Researcher: A lone tryptophan sits on a helix in the site on our target, a DUF4440 domain-containing protein from Exiguobacterium. The binder is an antibody Fv, numbered sequentially along its heavy chain (HC) and light chain (LC).

Target: MIFPLDGAVRHALTIDPTVWIFDDRKRNVEDLDRAVESDNDAYYAKMGKAWDDGLTQGSRVDHNKPMSRADKDAALRDSFAMPFAPFLQNAEPIATATHVSFYGETVLTLPIDEARSVYLQFSRDGKVLADGPVYVLHNQQVWRGVHHIAVRTEA

Starting design: VH: EVQLVESGAEVKKPGSSVKVSCKASGDTSSNYTVSWVRQAPGQGLEWMGGILTIYGITNYAQKFQGRVTITADESTSTAYMELSSLRSEDTAVYYCAREDIDLPYGGITPLGLAVWGQGTTVTVSS VL: QSALTQPASVSGSLGQSVTISCTGSSSDIFYLLFVSWYQQHPGKAPNLMIYDSNRASGVSNRFSGSKSGNTASLTISGLQAEDEADYYCSSHESAVTLVFGGGTKLTVL

Modelled complex:
């Protein structure tokens, strides 16, 4: 359910995937292989503003705007993931940070620059992950049961 | 200061339903949950379910799944808990409780159930 | 069915310290996140004492919370008669979902 992002960071975070279904940054897992490098800068600029709004209001969703019927239908059937980079950015890795480890069924350790392209899958076919809380999606591979993320100063 | 006022005591027959309201006053924060917690005579606290009010996200304890419905009306600052198919063992005090949530740097930090309603006694008898 | 185990009762003498434990149902990889402690006197609503390692507003510094592994602890130092009450721990599974321990009756001798 909730889990820590900690280690060599200025701000340890507790991550709660249960609120991500209402987050505009979520992506359909089927669409992730179509991410474009040039869109990452625009995406992070948009996310930076949305993060600031979320920090002050607690959500990126207009409280008075109901979820559309299409959004409700997708939430019941689709598989979704959140980009990891905004959480990593907000944790503020310290200057000596070099790697990120994702602890799940196995441990995945990535150089910090590669970790910025990670997605955290939080639903499958409209349901929470039975072997969650999240999966790491990276380079078209999946690491399951991820329940702790640590920023590290070594490989 | 946030205060929570619950609806009055209820006496119900088995098989009926009860709906308890929980009205907040003095609230200036939009990032909070409302939990419903019951306590049968001489027993411990039992979490029934909760709602994250800004998103309408609910979850229920497995024991009450299918019998409990929790809703919130942000325009009146009121949360509701409805329990159906009442039985004698549902006789209890029903509390609403509010927990503010900090969102430091995009994470979540629950601050504890700091504000409790006065409790609503529901008695289920024939 | 409680995921959090507390002793049914503890006792201590006036002026002494007592520790109440709260243990998660699994010790291998379970993290107790945001453990809170509540005090309840008879006939009253619960009162928040500790959230995570922090004291709630107005709570005496005689109350402290700690966590090690899959066990959280509430320590009450300098026991006073008014500390005699029921104590509950809670833990979060998500922002909206929490669970209570079974409760501990503290008797002050």
């Amino acid at each position: 359910m909730i889990f820590p992002l900690d280690g060599a960071v200025r701000h340890a975070l507790t991550i709660d995937p249960t609120v991500w279904i209402f987050d505009d940054r979520k992506r359909n897992v089927e669409d992730l292989d179509r991410a474009v490098e040039s869109d990452n800068d625009a995406y992070y600029a948009k996310m930076g503003k949305a993060w600031d709004d979320g920090l002050t209001q607690g959500s990126r969703v207009d409280h008075n705007k109901p979820m559309s019927r299409a959004d409700k239908d997708a939430a019941l059937r689709d598989s979704f993931a959140m980009p990891f980079a905004p959480f990593l950015q907000n944790a503020e890795p310290i200057a000596t940070a070099t790697h990120v480890s994702f602890y799940g069924e196995t441990v995945l350790t990535l150089p910090i620059d590669e970790a910025r392209s990670v997605y955290l899958q939080f639903s499958r076919d409209g349901k929470v992950l039975a072997d969650g809380p999240v999966y790491v999606l990276h380079n078209q591979q999946v690491w399951r049961g991820v329940h702790h993320i640590a920023v590290r100063t070594e490989a | 200061e946030v205060q929570l006022v619950e609806s009055g005591a209820e006496v119900k027959k088995p098989g009926s339903s009860v709906k308890v309201s929980c009205k907040a006053s003095g609230d200036t924060s939009s990032n909070y949950t409302v939990s419903w917690v019951r306590q049968a005579p001489g027993q411990g606290l039992e979490w029934m379910g909760g709602i994250l009010t800004i998103y309408g996200i609910t979850n229920y304890a497995q024991k009450f799944q299918g019998r409990v419905t929790i809703t919130a009306d942000e325009s009146t600052s009121t949360a509701y808990m409805e329990l159906s198919s009442l039985r004698s063992e549902d006789t209890a005090v029903y509390y609403c409780a509010r927990e503010d949530i900090d969102l430091p740097y995009g994470g979540i930090t629950p601050l504890g159930l700091a504000v409790w309603g006065q409790g609503t006694t529901v008695t289920v008898s024939s | 069915q409680s995921a959090l185990t507390q002793p049914a009762s503890v006792s201590g003498s006036l002026g002494q310290s007592v520790t109440i434990s709260c243990t998660g149902s699994s010790s291998d990889i379970f993290y107790l996140l945001f453990v809170s402690w509540y005090q309840q006197h008879p006939g009253k609503a619960p009162n928040l004492m500790i959230y995570d390692s922090n004291r709630a507003s107005g709570v005496s510094n005689r109350f402290s919370g700690s966590k090690s592994g899959n066990t959280a602890s509430l320590t009450i130092s300098g026991l006073q008669a008014e500390d005699e009450a029921d104590y509950y721990c809670s833990s979060h599974e998500s922002a909206v979902t929490l669970v209570f321990g079974g409760g501990t009756k503290l008797t002050v001798l």

Modeller: Every structure here is computed, and each gain, loss or tie is likewise an estimate rather than a measurement.

Researcher: What comes of combining HC G56D and G107I with LC F30W and F34L?

Modeller: The variant ranks higher and becomes the working design. HC G107 only grazed the target, whereas isoleucine in this CDR-H3 position nestles against target L13, F87 and N90, plausibly covering a largely nonpolar patch. LC W30 gains contact with target M1, LC L34 still meets target I2 and T14, and HC D56 has no lasting contact. The pose shifts too, and HC Y105 trades a backbone hydrogen bond to target N90 for one to W20. No single replacement can be credited from this comparison.

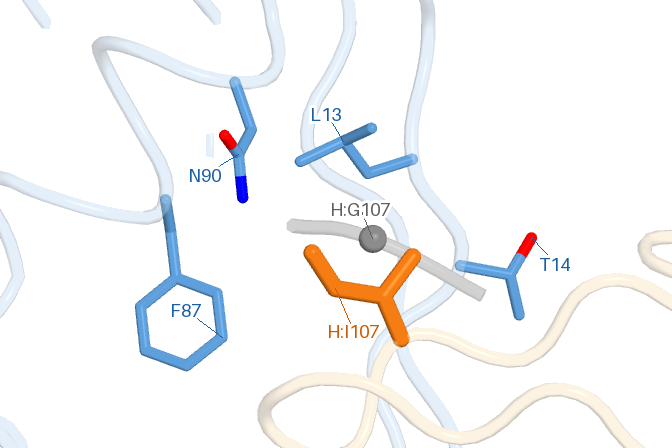
HC G107I beside target L13, T14, F87 and N90, with the old side chain gray, the new one orange and target residues blue. Each close-up shows one of several predicted models, with close polar atoms joined by dashes; only those that persist from model to model count as bonds in the text.

Researcher: And HC Y105G?

Modeller: It is predicted to improve binding and is carried forward. The tyrosine lay against target R25, S59 and F87 and hydrogen-bonded to the backbone of target G58. Glycine keeps only the backbone bond to target W20. Its flexibility may let the loop make that bond with less strain.

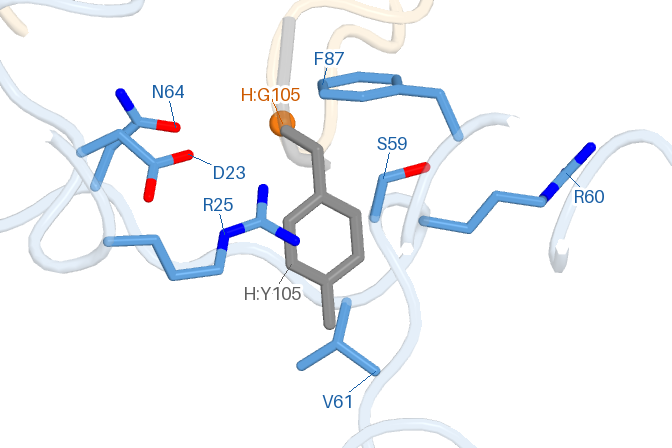
HC Y105G, with target residues including R25, S59 and F87.

Researcher: How does HC G106W fare with LC D28I?

Modeller: The pair ranks far lower. HC G106 made a backbone-to-backbone hydrogen bond with target D16, while LC D28 only brushed target M1. The variant has no reliable pose, so its contacts are unknown and neither replacement can be singled out.

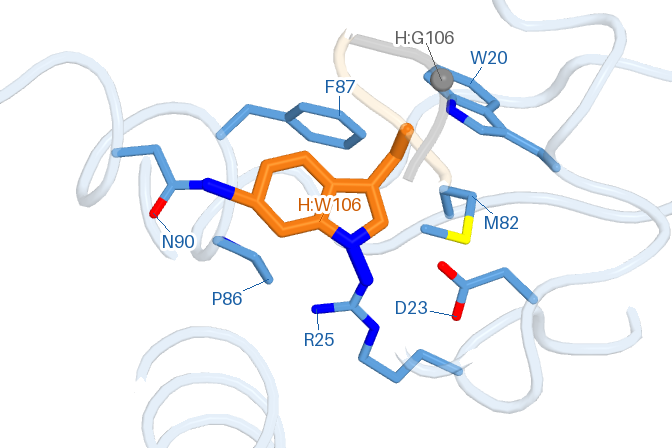
HC G106W, with target residues including W20, D23 and F87.

Researcher: What about HC G105Y and P110G with LC L33F and E93Y?

Modeller: Predicted affinity is lower, so the working design stands. HC Y105 regains target R25, and HC 110 still has no stable contact. LC F33 adds target T14 to its contacts with I2, F3 and P4, but neighbouring LC L34 loses both I2 and T14, perhaps crowded out by the ring. LC Y93 preserves the backbone bond to target I2. Restoring HC Y105 could itself account for the decline.

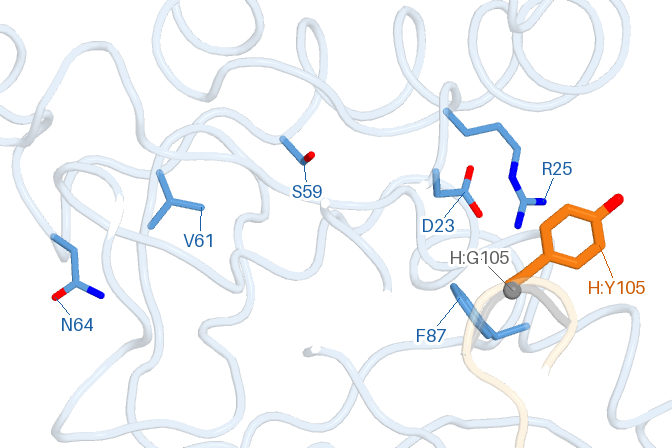
HC G105Y, with target residues including R25, S59 and F87.

Researcher: What does HC G106S do?

Modeller: It is predicted to impair binding severely. Serine hydrogen-bonds to target D23, but the backbone bond to target D16 disappears, as does the one from HC G105 to target W20. Even a small side chain seems to disturb a loop shape that glycine allows.

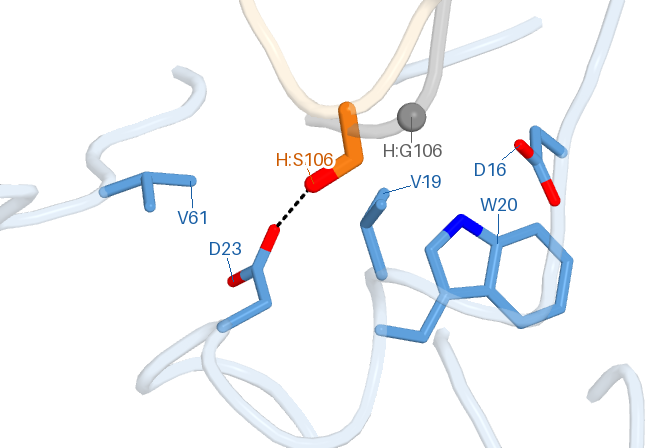
HC G106S, with target residues including D16, W20 and D23.

Researcher: And HC Y55T, in CDR-H2?

Modeller: That ranks much lower. Both residues rest against target F22, though the pose shifts. The contacts alone do not explain the drop, but a short threonine may be a poor substitute for a broad ring beside an aromatic partner.

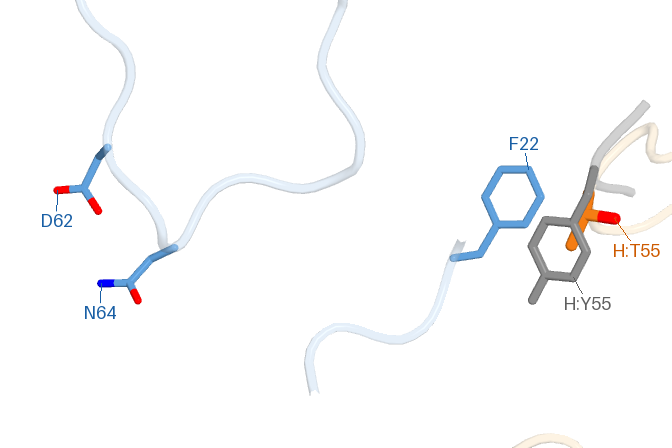
HC Y55T beside target F22, D62 and N64.

Researcher: What happens with HC I107G?

Modeller: Predicted affinity is far lower. Packing against target L13, F87 and N90 gives way to glancing contact with T14 and F87, and HC G105 and G106 lose their backbone bonds to the target. This reversal isolates the isoleucine, which appears to anchor the surrounding loop.

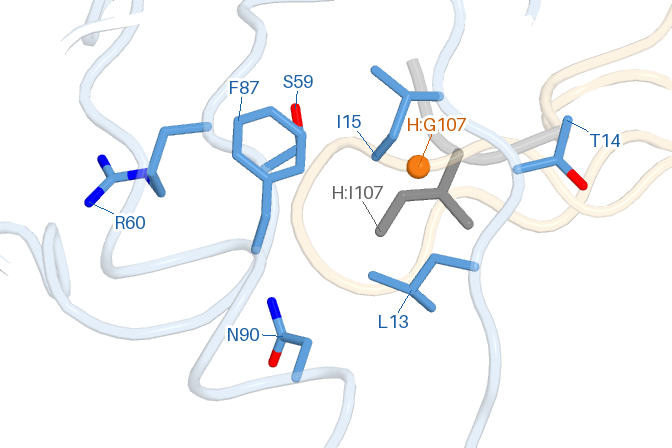
HC I107G, with target residues including L13, F87 and N90.

Researcher: How about LC L34Q, in CDR-L1?

Modeller: It is predicted to be harmful. Leucine sat against target I2 and T14, whereas glutamine offers a hydrogen bond to T14. That bond probably fails to repay the lost nonpolar contact and the cost of stripping water from an amide.

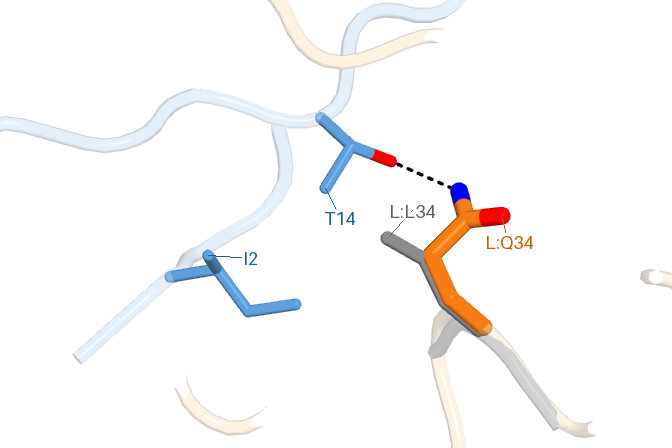
LC L34Q beside target I2 and T14.

Researcher: And HC N31S together with LC I29F?

Modeller: This variant ranks higher, and both replacements join the working design. Neither position, in CDR-H1 and CDR-L1 respectively, touches the target consistently before or after. The pose shifts, but the contacts leave the gain unexplained.

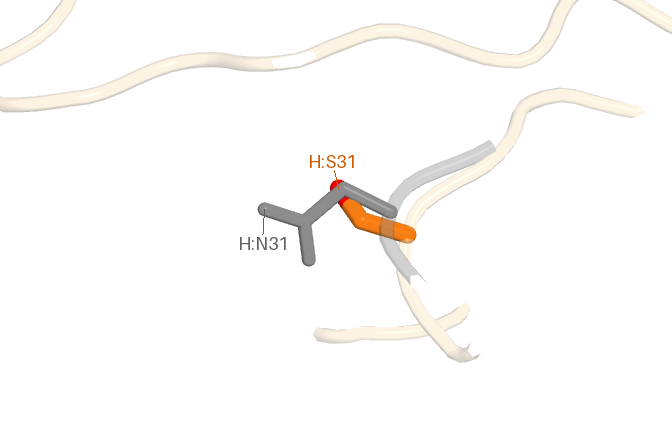
HC N31S, with the old binder laid onto the new pose and no target residue close enough to draw.

Researcher: What follows from HC I108K with LC S94Y?

Modeller: Together they are predicted to impair binding greatly. HC I108 paired its backbone with target T14 and leaned on D16, while LC S94 skimmed target I2, D16 and T18. No dependable pose emerges for the variant. Either the added charge or the added bulk could be responsible.

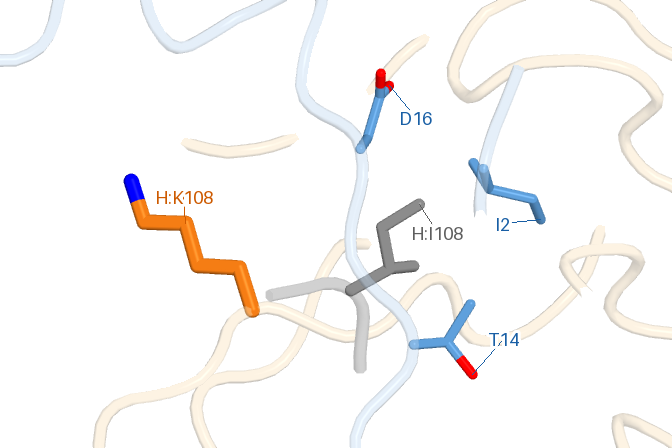
HC I108K, laid onto the earlier design's pose, beside target I2, T14 and D16.

Researcher: And HC I108L?

Modeller: It is predicted to be harmless, ranking about the same, so isoleucine stays. Leucine keeps the backbone bond to target T14 but loses the packing against D16. As the pose shifts, LC W30 and Y31 leave target H147 and H148, while LC F29 reaches target M1 and P133, and HC I57 meets target T18. These gains and losses may cancel.

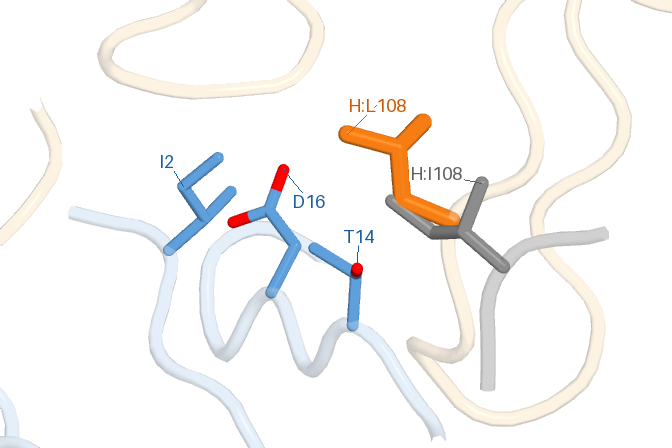
HC I108L beside target I2, T14 and D16.

Researcher: Where does HC G105F land?

Modeller: It ranks far lower. Phenylalanine retains the backbone bond to target W20 and adds contacts with target D23, R25, M82, P86 and F87 in a shifted pose. As with tyrosine, more contact is no advantage here, possibly because accommodating a ring compromises the loop's fit.

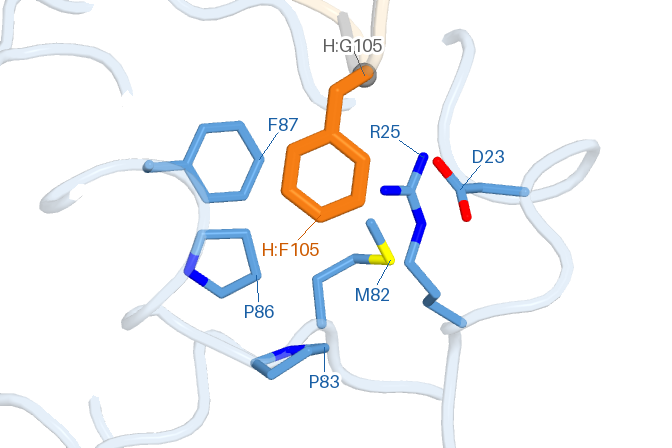
HC G105F, with target residues including D23, R25, M82, P86 and F87.

Researcher: What about HC G106Y?

Modeller: Predicted affinity is much lower. Glycine's backbone bonded to target D16, but the tyrosine variant cannot be placed with confidence. Taken with the serine result, this suggests a need for glycine's small size or backbone freedom.

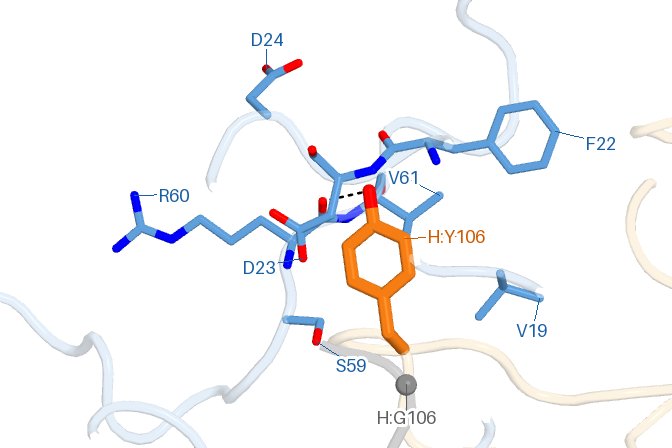
HC G106Y, with target residues including V19, F22 and D23.

Researcher: How do HC E99Q and G105Y fare with LC W30F and Y31P?

Modeller: The combination is predicted to be very harmful. Beforehand, LC W30 rested on target H147, LC Y31 packed and hydrogen-bonded with target H148, HC G105 bonded to target W20, and HC E99 had no persistent contact. The new pose is too uncertain to read. Proline cannot supply tyrosine's ring or hydroxyl, and HC Y105 is already disfavored, but their effects cannot be separated from the rest.

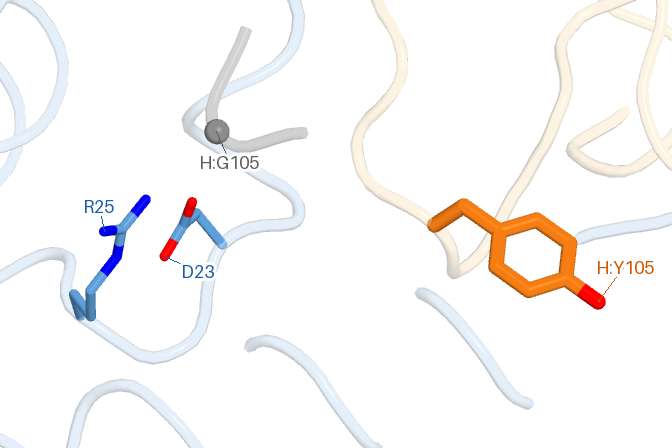
HC G105Y, laid onto the earlier design's pose, beside target D23 and R25.

Researcher: And HC I108Q?

Modeller: It ranks far below the working design. Isoleucine engaged target T14 and D16, whereas glutamine yields no trustworthy pose. Since leucine is tolerated, a nonpolar side chain probably helps seat the backbone against the target's strand.

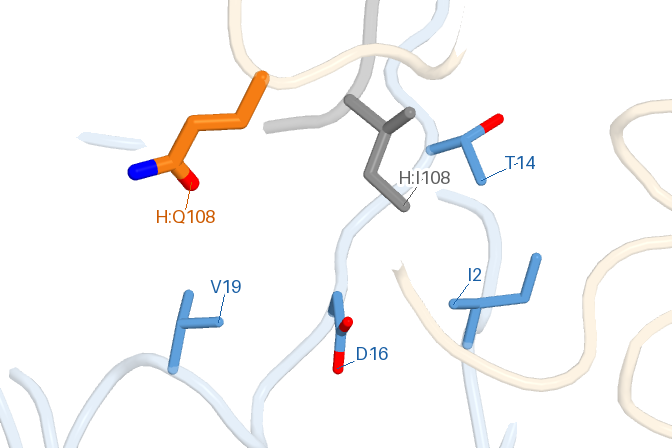
HC I108Q, laid onto the earlier design's pose, beside target I2, T14, D16 and V19.

Researcher: What does HC L113K do?

Modeller: It is predicted to be helpful and is kept. Neither leucine nor lysine makes lasting contact with the target from this CDR-H3 position, so the contacts offer no explanation.

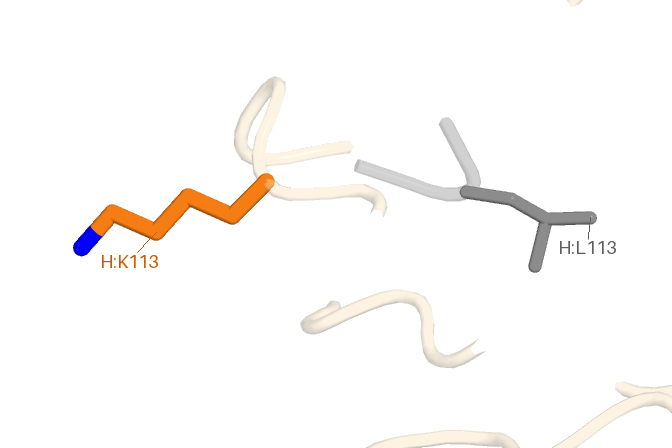
HC L113K, with the old binder laid onto the new pose and no target residue close enough to draw.

Researcher: Which design is best overall?

Modeller: The one carrying HC N31S, G56D, Y105G, G107I and L113K with LC I29F, F30W and F34L. It ranks far higher than the start, and its interface is predicted with confidence.

Final design: VH: EVQLVESGAEVKKPGSSVKVSCKASGDTSSSYTVSWVRQAPGQGLEWMGGILTIYDITNYAQKFQGRVTITADESTSTAYMELSSLRSEDTAVYYCAREDIDLPGGIITPLGKAVWGQGTTVTVSS VL: QSALTQPASVSGSLGQSVTISCTGSSSDFWYLLLVSWYQQHPGKAPNLMIYDSNRASGVSNRFSGSKSGNTASLTISGLQAEDEADYYCSSHESAVTLVFGGGTKLTVL

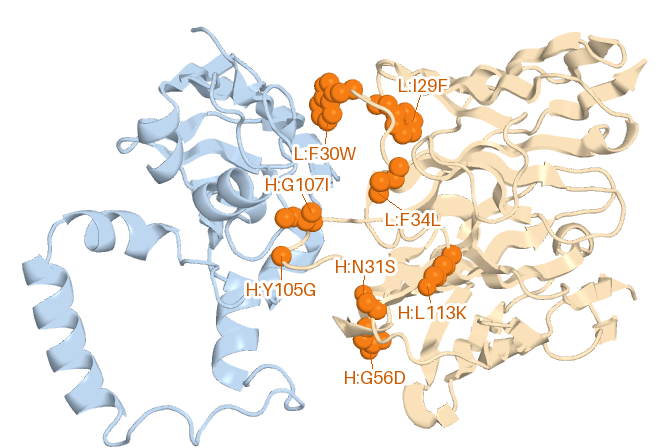
The whole final complex, with the target pale blue, the binder pale orange and side chains that differ from the start as orange spheres.

Researcher: So what does this target want from a binder?

Modeller: The predictions favor a CDR-H3 that grips through its backbone, with glycines at HC 105 and 106 bonding to target W20 and D16, and isoleucine or leucine at HC 108 pairing with target T14. Between them, they favor isoleucine at HC 107 against target L13, F87 and N90.

Around that core, they prefer tyrosine at HC 55 beside target F22 and leucine at LC 34 against target I2 and T14. The best design also places LC W30 and Y31 on target H147 and H148, rests LC L33 on the target's N-terminal stretch, and bonds the backbones of LC E93 and A95 to target I2 and D16, though no variant tests these individually.

The predictions argue against rings at HC 105, side chains at HC 106, shrinking HC 55 or 107, and polar replacements at HC 108 or LC 34, even where the change adds a contact or a hydrogen bond.